# A helical minibinder against a DUF3793 family protein

A phenylalanine on a helix near the target's C-terminus, with a glutamate about one turn away on either side, marked a site where aromatic rings lay among acidic side chains. The target was a DUF3793 family protein from a Lachnospiraceae bacterium, and the binder a 63-residue miniprotein that faced it with two helices.

Target sequence: MKDGITEHRSFCNEERYLTSLLAEHGMPVLLHIKPANTIMAYKKYIENSSIFTGGLQKIAEEFDCRVSVLYENDTLLFLMLYQPEKLRTTLKLDKNRRFLCKYGYQSWQDSIDACIHTLSGRYRRYKEQGEGFPHEIGILLGYPIEDVEGFIKNKGENYLFRGCWKVYGNVEEAKEMFEQIRFAREFGRKFLS

Starting binder: MDEEETTEERIRKRVKRRAFKILARLLRRAMRAAEETEDEEEKEYYREIIIFYLRLLAALISF

Modelled complex:
Amino acid sequence: MKDGITEHRSFCNEERYLTSLLAEHGMPVLLHIKPANTIMAYKKYIENSSIFTGGLQKIAEEFDCRVSVLYENDTLLFLMLYQPEKLRTTLKLDKNRRFLCKYGYQSWQDSIDACIHTLSGRYRRYKEQGEGFPHEIGILLGYPIEDVEGFIKNKGENYLFRGCWKVYGNVEEAKEMFEQIRFAREFGRKFLS
Amino acid sequence: MDEEETTEERIRKRVKRRAFKILARLLRRAMRAAEETEDEEEKEYYREIIIFYLRLLAALISF
């Protein structure tokens, strides 16, 4: 039996918050459209970040997905939701491996955990030491390498088209992926709202 | 000649079909787990998961 009204409201609010994050950010990954996406969770809506992350992990596992912590401080919990098979396929592409190697990712390892660990360290240095944002994260999110490289080279300017990301390469292929992502997000909002 | 679908309509049908296959596979896996377990608490957990997948599939079909 639950305790008082305060306890009940706190539980309901946190569960709603978890569901909201999945609807807004998770559906393209849960439906195996994208290899990964990031989720920024605010600790003011969370009683215990470890328990919250564990709950999200349990839900993700029902869709053959996983959750890892990229970064955490007093106010934020920055998570990566990913589909292991799709992400592994993405990381095994020679062009992607060579590109990521330039940013400190080991080219001879096909370990998702090693890649996420390296990304987590890069993001921490960005947040805490003023280093540049790890734009190579776009590879893990399933962006075409041409678009990730183009973004870095052009510093986000002179793109051919903009949707979920700025396109420098094949606009028609990107538009097809944007529509798939849009479908997944619309479905998530309708089903979970 | 047949009525032509827009590119958007073709993509949405393809994504919907793929999502349906994924959810159907997950549903079948949950049904097998519920059938195989002898633990009543575990069986009830799988029943809840099965209902969740059925709701997702129903929502997907109507979407």

All structures, and every gain, loss or lack of change in binding, were computed rather than measured. Each mutant was made from and compared with the incumbent, the best design up to that point.

## Helix 2 and the patch around target Phe63

The first mutant carried Arg47→Gln, and predicted binding rose sharply. Neither side chain at this position on binder helix 2 kept in touch with the target, so the contacts did not explain the gain. Gln47 was carried forward.

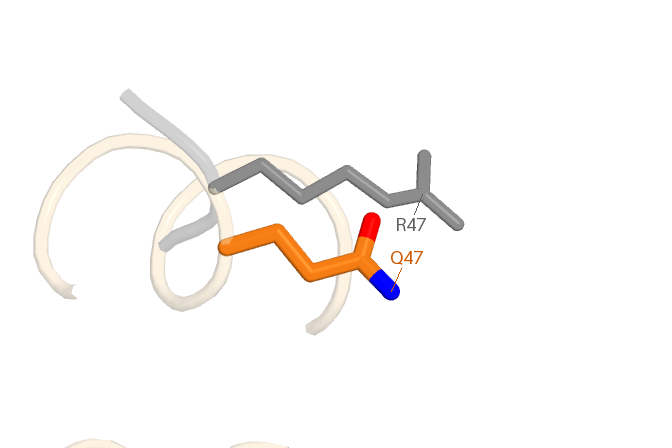
Arg47→Gln, with the old side chain gray and the new one orange; target residues, blue in other close-ups, lay too far away to be drawn. Here and below, any dashes link polar atoms that lie close in one sampled model; the text goes by what most predictions agree on, which may be fewer bonds.

Following Leu26→Val on helix 1, the binder was expected to bind more tightly. Leucine had rested against target Phe63, whereas the shorter, β-branched valine met both that ring and target Glu62. Elsewhere, binder Ile11 reached target Gln180, binder Arg12 gained a salt bridge to target Glu179, and binder Arg18 no longer sat near the like-charged target Lys86. Binder Ile49 and Phe52 lost touch with target Glu62 and Phe63, respectively. The benefit may therefore have come from a resettling of the whole interface. This mutant became the incumbent.

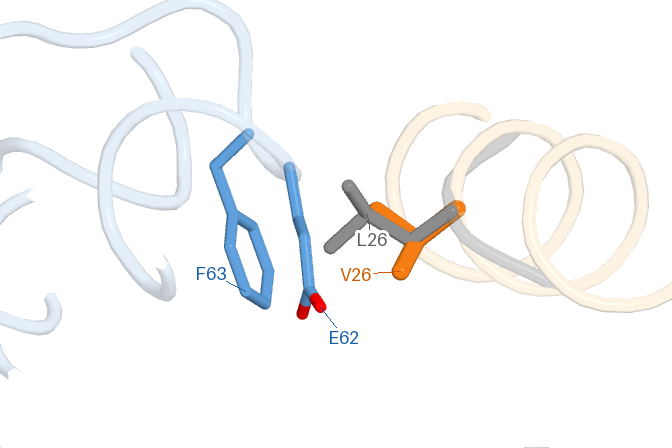
Leu26→Val beside target Glu62 and Phe63, with the old binder laid onto the new pose.

## Along the target's C-terminal helix

For modelled binding, Glu8→Asn was inconsequential. Early in binder helix 1, the glutamate had leaned on target Glu179, bringing negative charges together. Asparagine kept the contact without the charge, which suggested that the repulsion had cost little. The incumbent stayed.

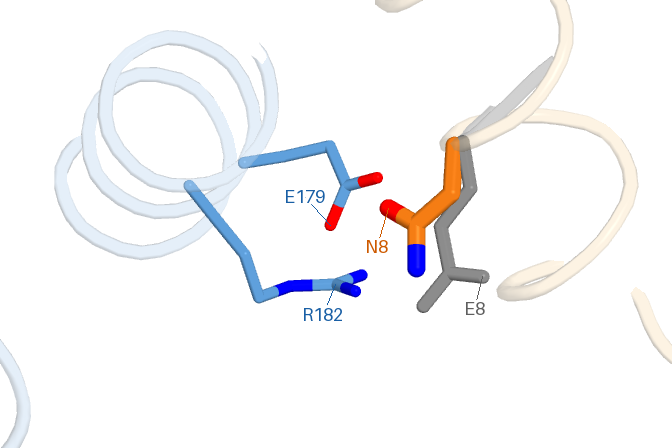
Glu8→Asn near target Glu179 and Arg182.

When the binder was given Arg12→Ser and Phe63→Met together, it was predicted to bind less strongly. On helix 1, serine still touched target Phe183 but gave up arginine's salt bridges to target Glu179 and Glu186. At the binder's C-terminus, methionine retained target Phe183, Glu186, Phe187 and Lys190 as neighbours but lost Phe191. Either loss, or their sum, could have been responsible, and neither swap was kept.

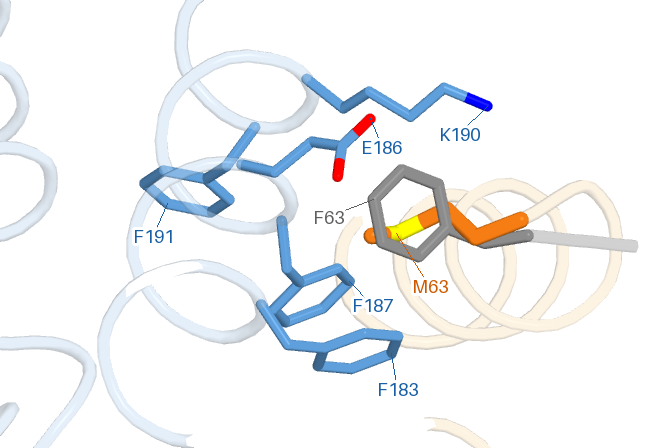
Binder Phe63→Met among target Phe183, Glu186, Phe187, Lys190 and Phe191.

## Around target Glu62 and His32

With Val26→Ile and Ile49→Met in place, computed binding was stronger than for the incumbent. Ile26 kept valine's partners, target Glu62 and Phe63, while adding a carbon. On helix 2, the longer Met49 reached target Glu62, where Ile49 had made no lasting contact. Snugger packing plausibly outweighed the accompanying loss of the salt bridge from binder Arg12 to target Glu179, although neither swap could be credited alone. Both were carried forward.

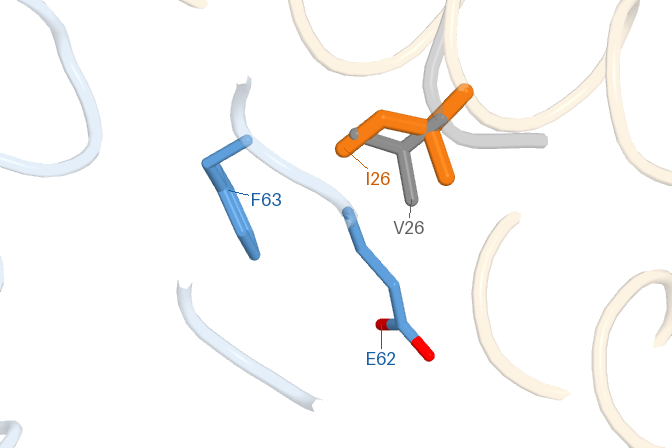
Val26→Ile against target Glu62 and Phe63.

The effect of Arg18→Asp with Ile22→Gln, both on helix 1, was to lower predicted affinity greatly. Arg18 had hydrogen-bonded to the backbone of target His32, whereas aspartate found no regular partner. Ile22 had nestled among target Leu31, His32 and Phe63; glutamine met only His32, albeit with a hydrogen bond. A polar amide probably suited this largely nonpolar niche poorly, but its cost could not be separated from that of losing the arginine. The pair was discarded.

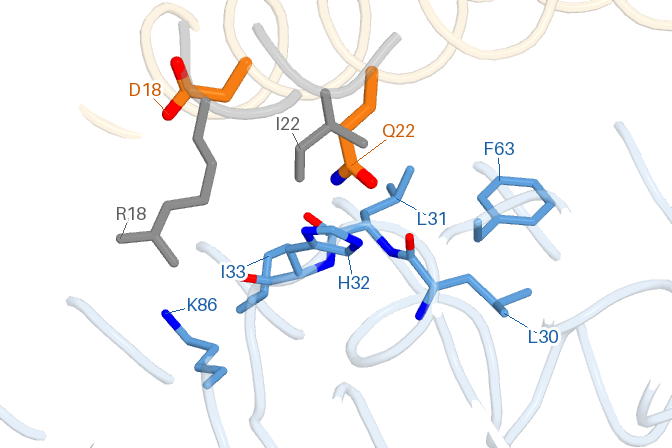
Arg18→Asp and Ile22→Gln with target Leu30, Leu31, His32, Ile33, Phe63 and Lys86.

Ile22→Met was tried next, and binding dropped in the model. Methionine touched the same target residues, Leu31, His32 and Phe63, while binder Arg12 regained its bridge to target Glu179 and binder Leu56 reached target Leu192. The contacts thus offered no explanation, though a flexible chain may have filled the niche less well than a compact, branched one. Ile22 remained.

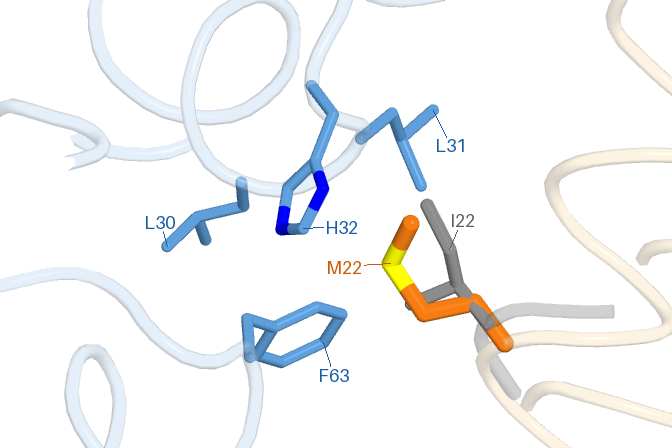
Ile22→Met beside target Leu30, Leu31, His32 and Phe63.

## Target Phe183 and its acidic neighbours

After Arg12→Asn, the binder was expected to hold the target about as tightly as the incumbent did. Asparagine stayed against target Phe183 but lost the salt bridge to target Glu186, and binder Leu60 slipped away from that ring. The bridge appeared dispensable, perhaps because water competes well for surface charges. The swap was not adopted.

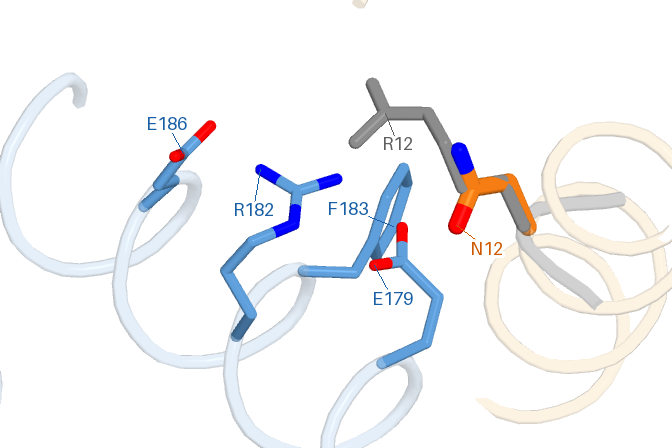
Arg12→Asn near target Glu179, Arg182, Phe183 and Glu186.

For predicted binding, the binder's Phe63→Met on its own made little difference. Methionine no longer reached target Lys190 or Phe191 but still covered Phe183, Glu186 and Phe187, so a ring seemed unnecessary here. This hinted that the earlier double mutant had suffered from Ser12 or from the combination, although the incumbent had since changed. The binder kept its phenylalanine.

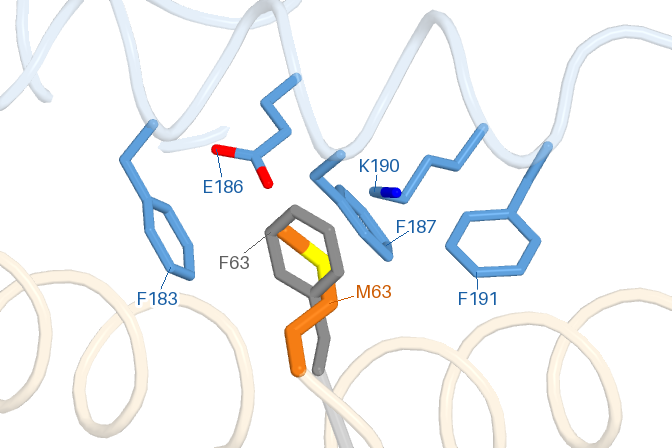
Binder Phe63→Met with target Phe183, Glu186, Phe187, Lys190 and Phe191.

Once edited by Leu60→Glu, the binder was computed to bind less strongly. Near the end of helix 2, leucine had spanned target Phe183 and Phe187, while glutamate touched only Phe187. Placing a carboxylate against aromatic rings probably carried a desolvation cost, which a new contact between binder Arg18 and target Leu31 did not repay. Leu60 was retained.

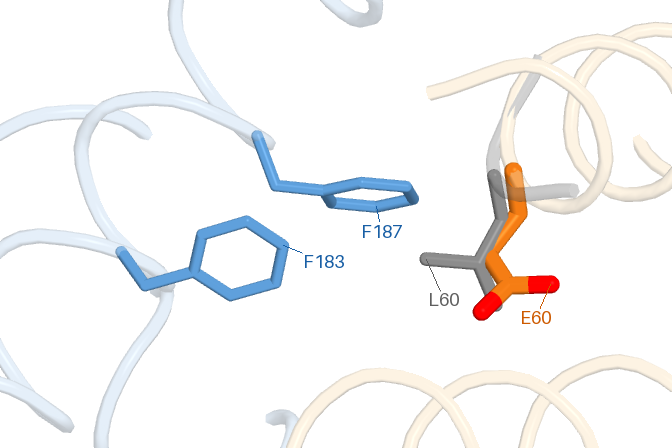
Leu60→Glu against target Phe183 and Phe187.

With Glu8→Asn and Arg12→Asn both present, predicted binding was about the same as for the incumbent. Asn8 lay against target Glu179 without repelling it, and Asn12 traded the salt bridge with target Glu186 for a hydrogen bond to Glu179. Target Phe183 stayed in contact with binder residue 12 but not with Leu60. Neutral amides apparently served as well as charges at this edge, and the incumbent stood.

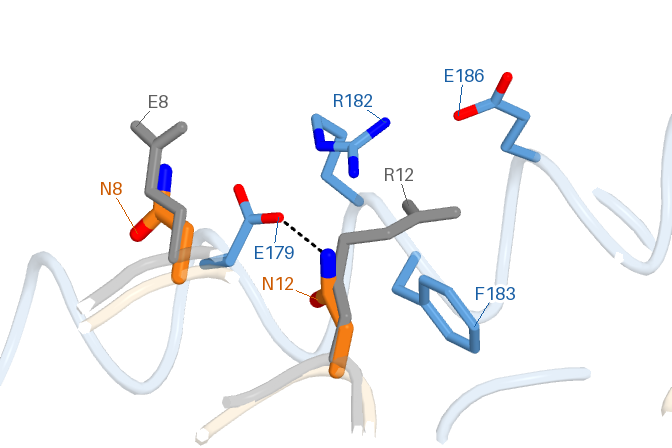
Glu8→Asn and Arg12→Asn near target Glu179, Arg182, Phe183 and Glu186.

## The face of binder helix 1

Thr7→Arg left modelled affinity essentially unchanged. Threonine had made no persistent contact, whereas arginine reached out to form a salt bridge with target Glu172. Such a peripheral ion pair may have earned no more than it cost to restrain the long side chain. The swap was set aside.

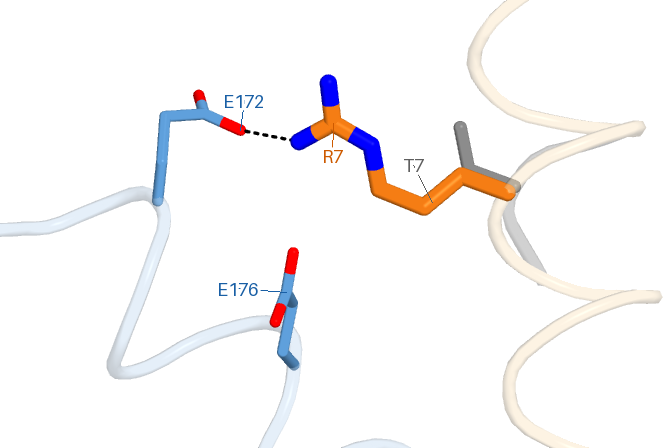
Thr7→Arg with target Glu172 and Glu176.

Ala19→Pro was tried, and predicted binding fell steeply. Proline still touched target Leu31, as alanine had, but it lacks the backbone amide hydrogen that a helix needs and probably distorted helix 1. In keeping with this, binder Glu8 and Ile11 lost hold of target Glu179 and Glu176, respectively, while binder Arg18 came against target Ile33. Ala19 stayed.

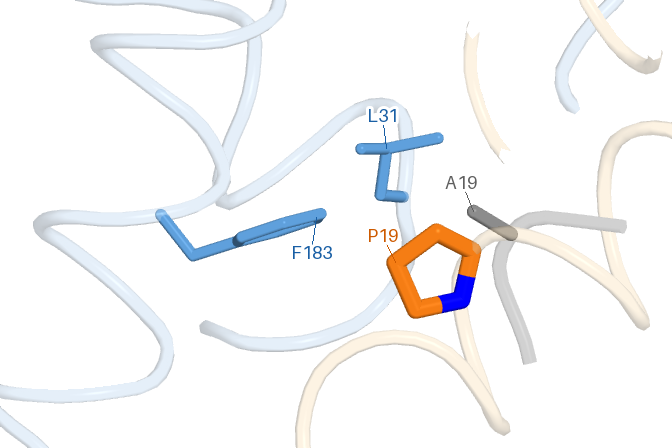
Ala19→Pro near target Leu31 and Phe183.

Following Glu8→Asn, now made alone on this incumbent, the binder was expected to bind about as tightly as before. The contact with target Glu179 survived, the like-charge pairing vanished, and binder Arg12 bridged to that glutamate again. Even this tidier arrangement of charges brought no clear advantage, and it was not kept.

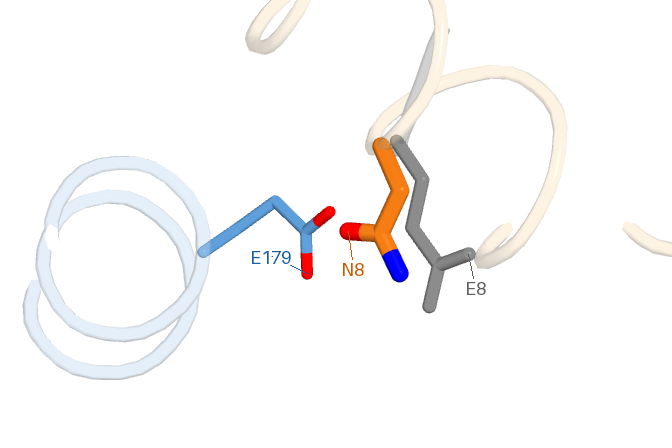
Glu8→Asn beside target Glu179.

For computed binding, Ile26→Trp was very harmful. Isoleucine had fitted against target Glu62 and Phe63, but the tryptophan mutant could not be placed reliably on the target, leaving its contacts unknown. The indole was perhaps too bulky for a space that had accepted leucine, valine and isoleucine. Ile26 was retained.

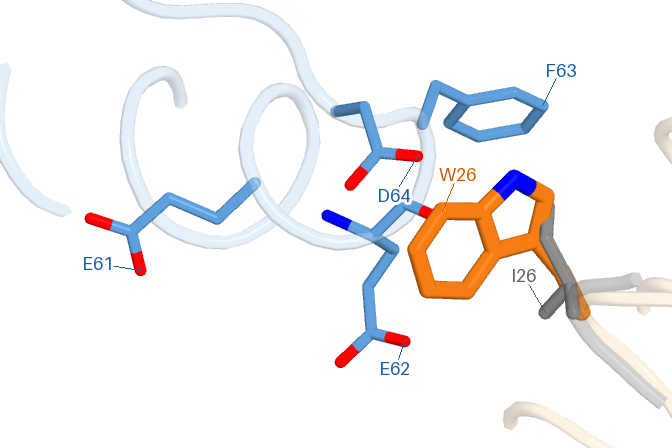
Ile26→Trp with target Glu61, Glu62, Phe63 and Asp64.

## Target Glu179 and the binder's periphery

Given Glu8→Asn and Glu48→Phe, the binder was predicted to bind about as strongly as the incumbent. Asn8 again touched target Glu179, binder Arg12 regained its bridge there, and binder Tyr45 hydrogen-bonded to target Glu62. Position 48 on helix 2 engaged the target neither before nor after, so the added ring apparently had nothing to cover. Neither swap was taken up.

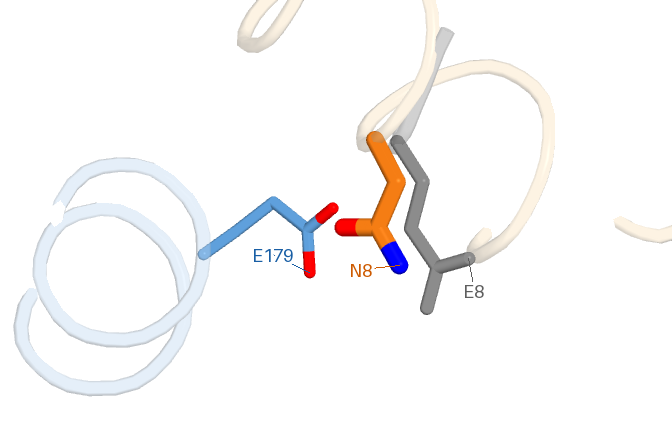
Glu8→Asn against target Glu179.

With Glu8→Asp in place, modelled binding was about level with the incumbent's. The shorter acid preserved both the contact with target Glu179 and the closeness of like charges, consistent with a position that tolerated modest changes of length and charge. Glu8 stayed.

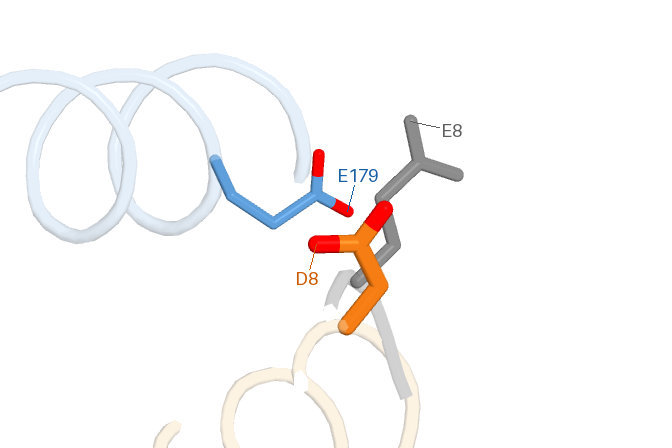
Glu8→Asp next to target Glu179.

## The interface as a whole

The best design differed from the start by Leu26→Ile, Arg47→Gln and Ile49→Met. It was predicted to bind far better, and its interface was modelled with confidence.

Final binder: MDEEETTEERIRKRVKRRAFKILARILRRAMRAAEETEDEEEKEYYQEMIIFYLRLLAALISF

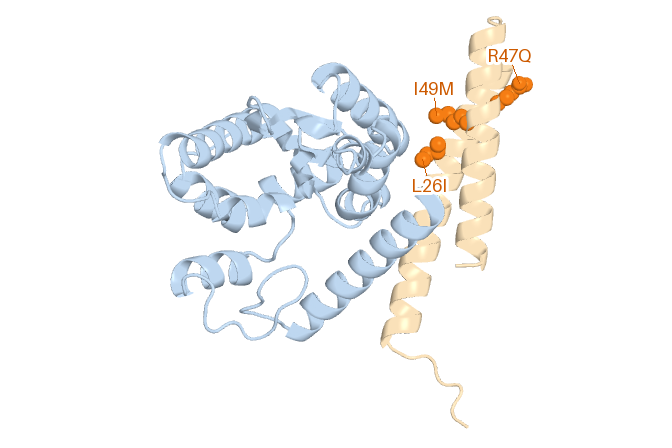
The final complex, with the target pale blue, the binder pale orange and the side chains that differ from the start as orange spheres.

The predictions favored a binder that covered the target's nonpolar patches with closely fitting side chains. Around target Leu31, His32, Glu62 and Phe63, this meant isoleucine at binder position 22, a β-branched aliphatic residue at 26 (best as isoleucine together with Met49), and a helix-friendly residue such as alanine at 19. Against target Phe183 and Phe187, it meant leucine at binder position 60, with either phenylalanine or methionine at 63. Glutamine was strongly preferred to arginine at binder position 47, for reasons the contacts did not reveal.

The best design also kept the hydrogen bond from binder Arg18 to the backbone of target His32 and the salt bridges from binder Arg25 and Arg29 to target Asp64, though none was tested in isolation. Adjusting charges at binder positions 7, 8 and 12 brought no predicted gain. The predictions argued against proline within helix 1, a bulky ring at 26, methionine at 22, an acid at 60, and the pairings of Asp18 with Gln22 and Ser12 with Met63.